Nanobody design against a bacterial RidA family protein

An arginine on a helix of this bacterial RidA family protein offers a positive charge to the nanobody, amid small and hydrophobic residues, a glutamate and neighboring loops. The structures and binding effects described here may be plausible, but all are computed, not measured.

Target: MSHHLEYVHGAGDDPRYNMPYTPAIKVHSGKLVYLAGVTAAPIYHSHPHVPAEFDGIPTDPGAQAELTMRNLRNVLRAAGGDLDDVVELTRFIVDLDKNQDAINAVMARHLGTHRPASTSVEVVRLATDPRLVLELAAVAAVPA

Starting nanobody: EVQLVESGGGLVQAGGSLRLSCVASGITLSDQVMAWYRQPPGNERDWVATIDGDYTLLADSVKGRFTVSRDNAKNTLYLQMNSLEPEDTATYYCWDNDNVIWGQGTLVTVSS

Predicted complex (target, then binder):
Amino acid sequence: MSHHLEYVHGAGDDPRYNMPYTPAIKVHSGKLVYLAGVTAAPIYHSHPHVPAEFDGIPTDPGAQAELTMRNLRNVLRAAGGDLDDVVELTRFIVDLDKNQDAINAVMARHLGTHRPASTSVEVVRLATDPRLVLELAAVAAVPA
Amino acid sequence: EVQLVESGGGLVQAGGSLRLSCVASGITLSDQVMAWYRQPPGNERDWVATIDGDYTLLADSVKGRFTVSRDNAKNTLYLQMNSLEPEDTATYYCWDNDNVIWGQGTLVTVSS
């Protein structure tokens, strides 16, 4: 458990429900890190885009979520933190009903017991490559 | 220089088995997210399997038939392919996600 973060529940936690997020997180200390959107695409790639650089984006939503969480963790570690330091996630998902269960399973495994505040929305497509089905926007608070 | 070299492809009858190898040089394979892809003749490259640490994911079309693994002492990634079907005919590629590097591929032909 990260001592600089405090989970805040409204009327109290109810264990009858599987809640993959916390309604709010209070940040007591640390430095805020605002992350650019993260996907299964390589974090660094050519601009203008060279299509062959995106050939490693798998069509499977679970495999994309695995790569996305790996990329997220790599950026967080470069900033001196890790996944436990994530305060807020926004999930942009293509074809939500079809893809969300596989994405949820992978993300739950990477997050373990940590429950960032989270919003999920369905989108028509993601900007970097049309194969993408998941993008994460994240804010973290990294201990000094 | 980072290189990935696949081997173990060949001609096999339906129902048979093959084990593909991907030997990495210039990197420590255990530090990477690694994957197998395949490209059927005249088609686009399809994802087959991913390995991240001890965690593995397989495409639905190969679940129960294929297994991905690695031997860190040999710096080698494996794809064990069992119960092969003609639809598994493809060139199989090793992929290093973190270095964004493909191998050159190994051809698997499954005859009916």

Numbering runs sequentially along each chain, without an antibody scheme. That arginine is target R70. Every mutation is in the nanobody, and each mutant is compared with the parent, the best design so far.

1. What does Y55L+L57A do in CDR2? Prediction: The pair ranks far worse. In the parent, Y55 rests against target R109, and L57 against target A63 and E66. The mutant cannot be docked with confidence. Shrinking both side chains may remove support along the helices, but their effects are not separated here.

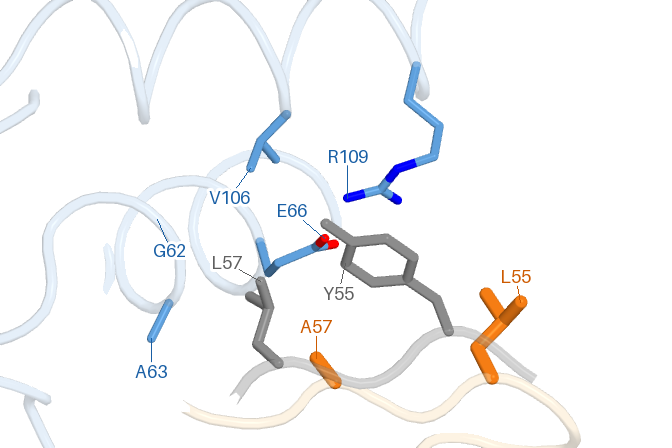
Y55L+L57A near target A63, E66 and R109, with old side chains gray, new ones orange and target residues blue. These views use one predicted model apiece and draw its polar contacts as dashes; some don't hold up in repeat predictions, and the text doesn't count them.

2. How does Y55V fare? Prediction: It is harmless, ranking about level with the parent, which stays. Valine touches target R109 as tyrosine does, so the aromatic ring appears dispensable in this background.

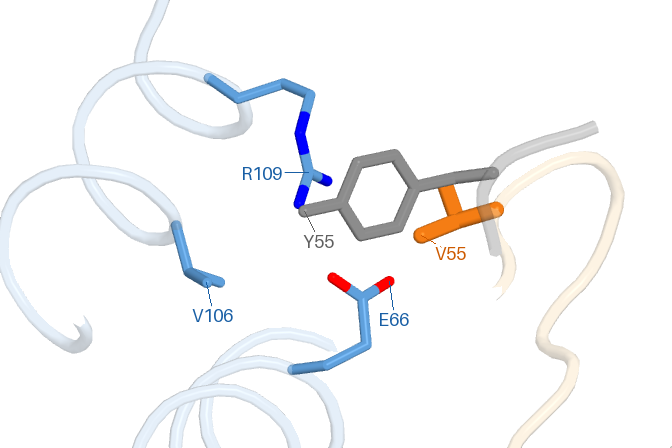
Y55V with target E66, V106 and R109.

3. What about D31Q+W95L, in CDR1 and CDR3? Prediction: The ranking hardly moves, and the pair is not kept. Residue 31 still hydrogen-bonds to target R70 through its backbone, which any side chain could allow. L95 only grazes target G56, where tryptophan lay against it, while nanobody N97 gains a hydrogen bond to that glycine's backbone. Loss and gain may cancel.

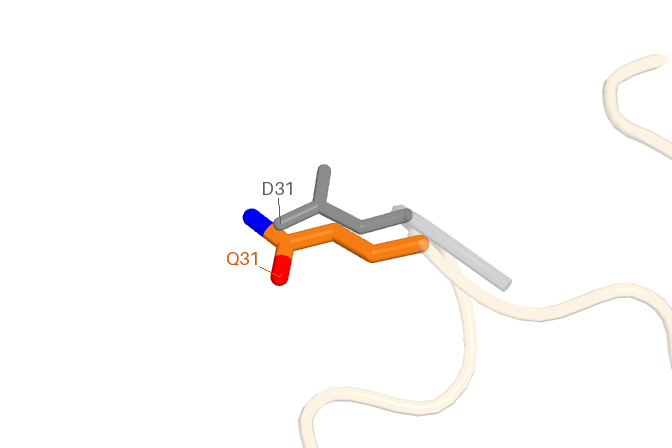
D31Q, with no target residue near enough to be drawn.

4. What happens with T50D in CDR2? Prediction: The calculation strongly disfavors it. T50 just brushes target A63, and the mutant has no reliable pose. A charge may be costly in this sheltered spot, especially near acidic target E66.

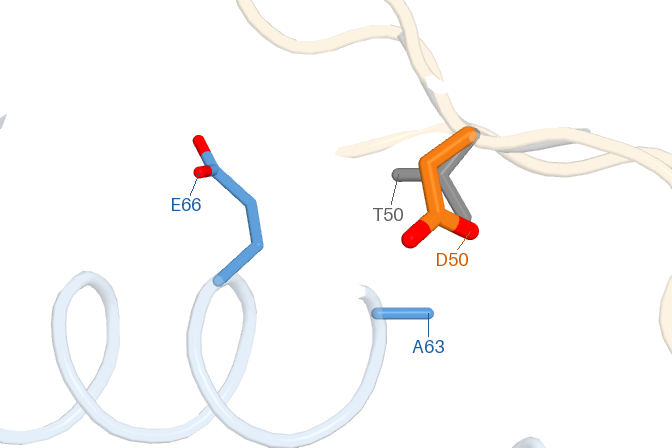
T50D laid onto the parent's pose, beside target A63 and E66.

5. And Y55L alone? Prediction: It ranks worse. Tyrosine's contact with target R109 gives way to an uncertain binding mode. Since the smaller valine is tolerated, lost bulk is not a sufficient explanation, and the contacts offer no other.

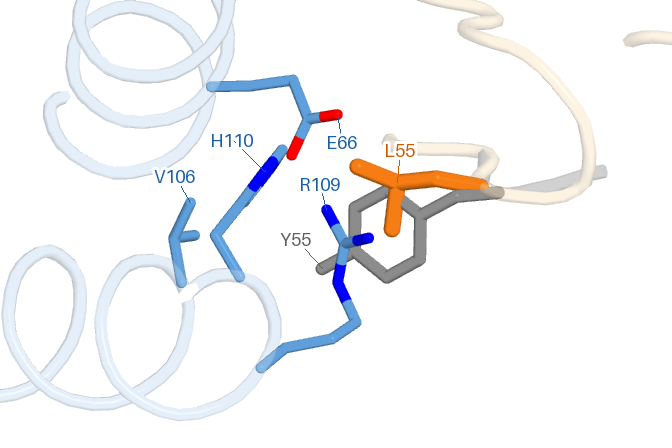
Y55L laid onto the parent's pose, near target E66, V106, R109 and H110.

6. What is the effect of N97D in CDR3? Prediction: Affinity is expected to fall sharply. N97 sits against target L67, and no dependable complex emerges with aspartate. The two side chains are nearly the same shape, which suggests that charge beside a hydrophobic leucine is the problem.

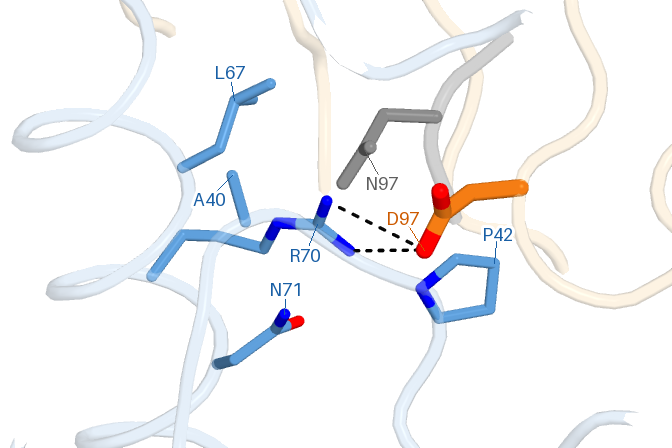
N97D among target A40, P42, L67, R70 and N71.

7. How does D52E+N97D, in CDR2 and CDR3, compare? Prediction: It too ranks far below the parent. D52 forms a salt bridge with target R70 while lying close to the like charge of target E66, and N97 touches target L67. The mutant's placement is unresolved. N97D is very harmful alone, so the longer acid at 52 cannot be judged.

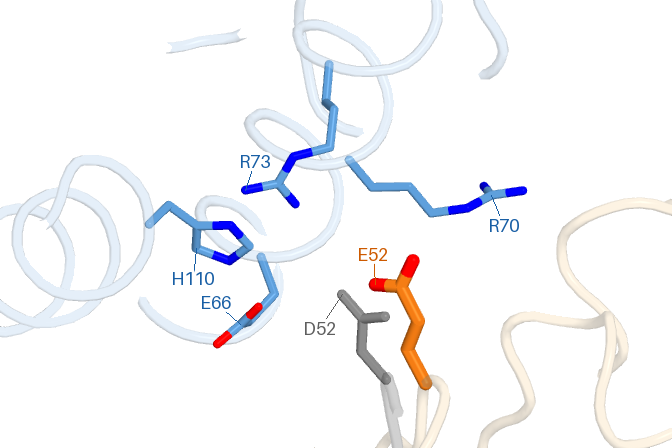
D52E near target E66, R70, R73 and H110.

8. What follows from V33T+D52G, in CDR1 and CDR2? Prediction: The combination is very harmful, and its pose is uncertain. Threonine puts a hydroxyl where V33 meets target L67 and R70, and glycine removes the acid that pairs with R70. Either could be responsible.

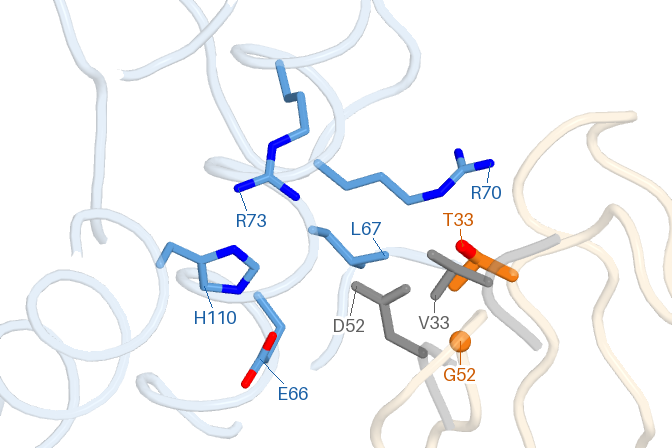
V33T+D52G with target E66, L67 and R70.

9. What does V100I do in CDR3? Prediction: It is essentially neutral and is not retained. Isoleucine leans on target P42 just as valine does, so either branched hydrophobe seems to suit the proline ring. Nanobody L57 also picks up target G62, without a clear benefit.

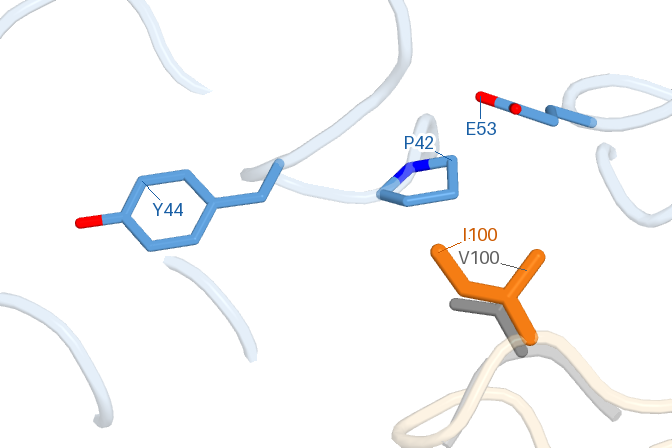
V100I beside target P42, Y44 and E53.

10. How does L57M perform in CDR2? Prediction: It is favored, and becomes the parent. Methionine keeps leucine's contacts with target A63 and E66 and extends to G62. A flexible, unbranched side chain may settle more easily against these small helix residues.

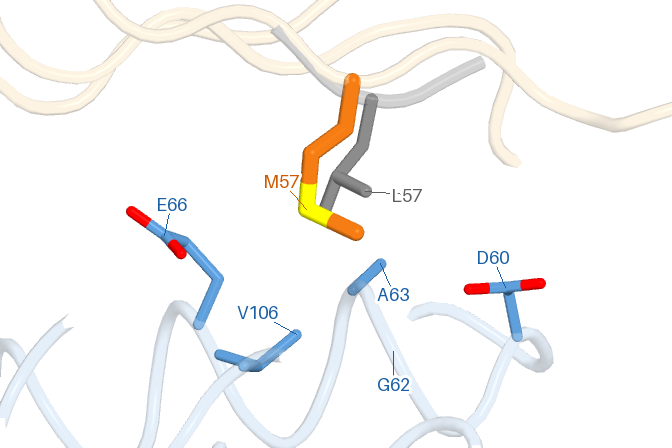
L57M with target D60, G62, A63 and E66.

11. What about M57N+D98H, in CDR2 and CDR3? Prediction: This mutant is strongly disfavored and yields no trustworthy pose. A polar amide replaces the methionine covering target G62, A63 and E66, and histidine replaces an aspartate salt-bridged to target R70. Losing that charge pair is a plausible cause, though neither mutation is tested alone.

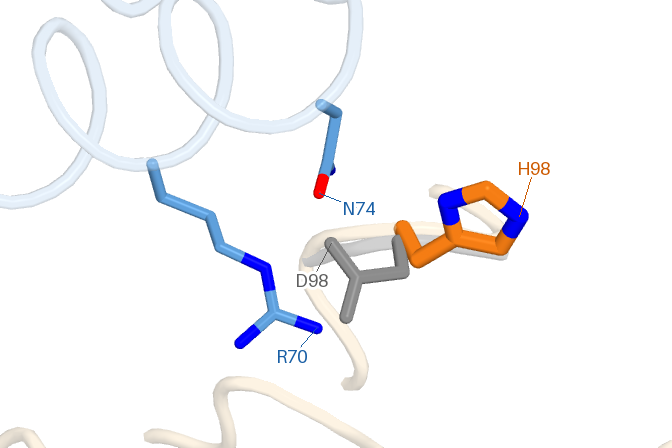
D98H laid onto the parent's pose, near target R70 and N74.

12. Where does T50K+W95Y, in CDR2 and CDR3, rank? Prediction: Far below the parent. T50 has no consistent target contact, whereas W95 lies against target G56; the mutant finds no convincing placement. Together with T50D, this hints that position 50 dislikes either charge, but the smaller ring at 95 could also contribute.

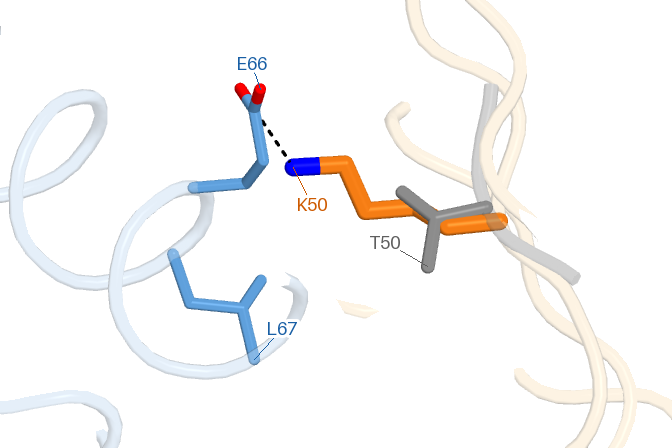
T50K near target E66 and L67.

13. What comes of V33A in CDR1? Prediction: It is expected to enhance affinity, and joins L57M in the parent. Alanine still touches target R70. Elsewhere, nanobody Y55 gains hydrogen bonds to the backbone of target G62 and A63 and packs against A63, while M57 loses G62. The smaller side chain may let the nanobody reseat on the helix.

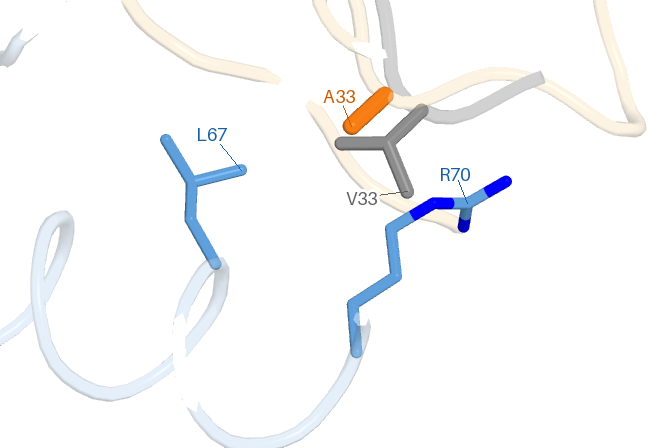
V33A beside target L67 and R70.

14. What does M57A+L58Y do in CDR2? Prediction: The pair is helpful, and both mutations are carried forward. M57 now rests on target D60 and A63, which alanine only skims, and neither residue at 58 contacts the target steadily. The contacts do not explain the gain, and neither mutation can be credited alone. Alanine at 57, also present in the first mutant, is evidently acceptable in this setting.

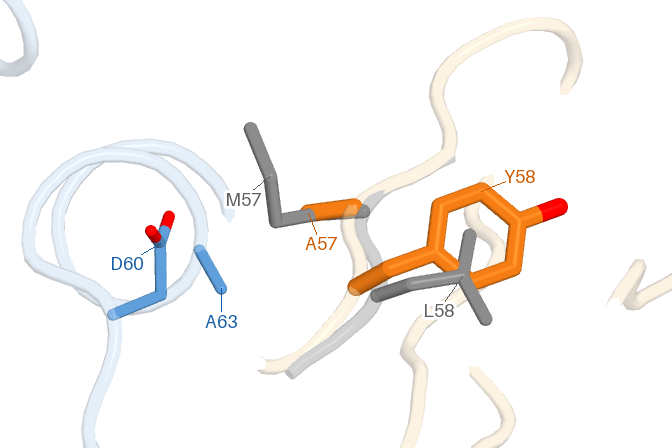
M57A+L58Y with target D60 and A63.

15. How does N97F+D98Q fare in CDR3? Prediction: It ranks much worse. Phenylalanine broadens the contact at 97 from target L67 to A40, R70 and N71 as well. Glutamine, however, gives up the salt bridge to target R70 and barely reaches R70 and N74. The extra packing may not repay the lost charge pair, or the ring may itself fit poorly.

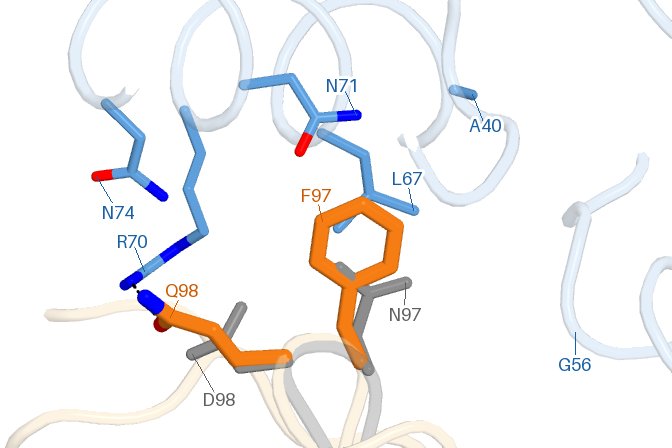
N97F+D98Q among target A40, L67, R70, N71 and N74.

The best design overall is the fourteenth mutant, which differs from the start by V33A+L57A+L58Y. It ranks far better than the start, with a moderately confident predicted interface.

Final nanobody: EVQLVESGGGLVQAGGSLRLSCVASGITLSDQAMAWYRQPPGNERDWVATIDGDYTAYADSVKGRFTVSRDNAKNTLYLQMNSLEPEDTATYYCWDNDNVIWGQGTLVTVSS

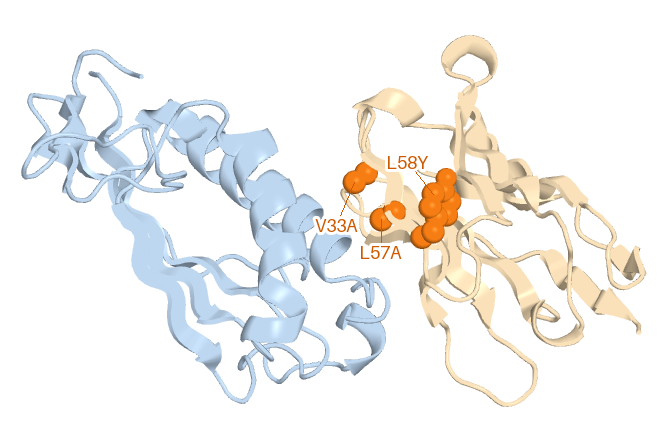
The final complex, with the target pale blue, the nanobody pale orange and side chains that differ from the start as orange spheres.

What does this target want from a binder? The predictions favor surrounding target R70 with acids at nanobody positions 52 and 98, a backbone hydrogen bond from 31 and a small alanine at 33. In the final model, nanobody Y55 hydrogen-bonds to the backbone of target G62 and A63 and reaches E66, V106 and R109. Nanobody aromatics cover the adjoining loop: Y37, W95 and W102 meet target G56, and W47 meets target P58, D60 and A63. Neutral asparagine at 97 suits target L67, and valine or isoleucine at 100 suits target P42. Position 57 can be methionine or, alongside A33 and Y58, alanine.

The calculations argue against aspartate at 50 or 97 and leucine at 55. They also discourage lysine at 50 and removing either acid that pairs with target R70, although those changes are seen only in combination with others.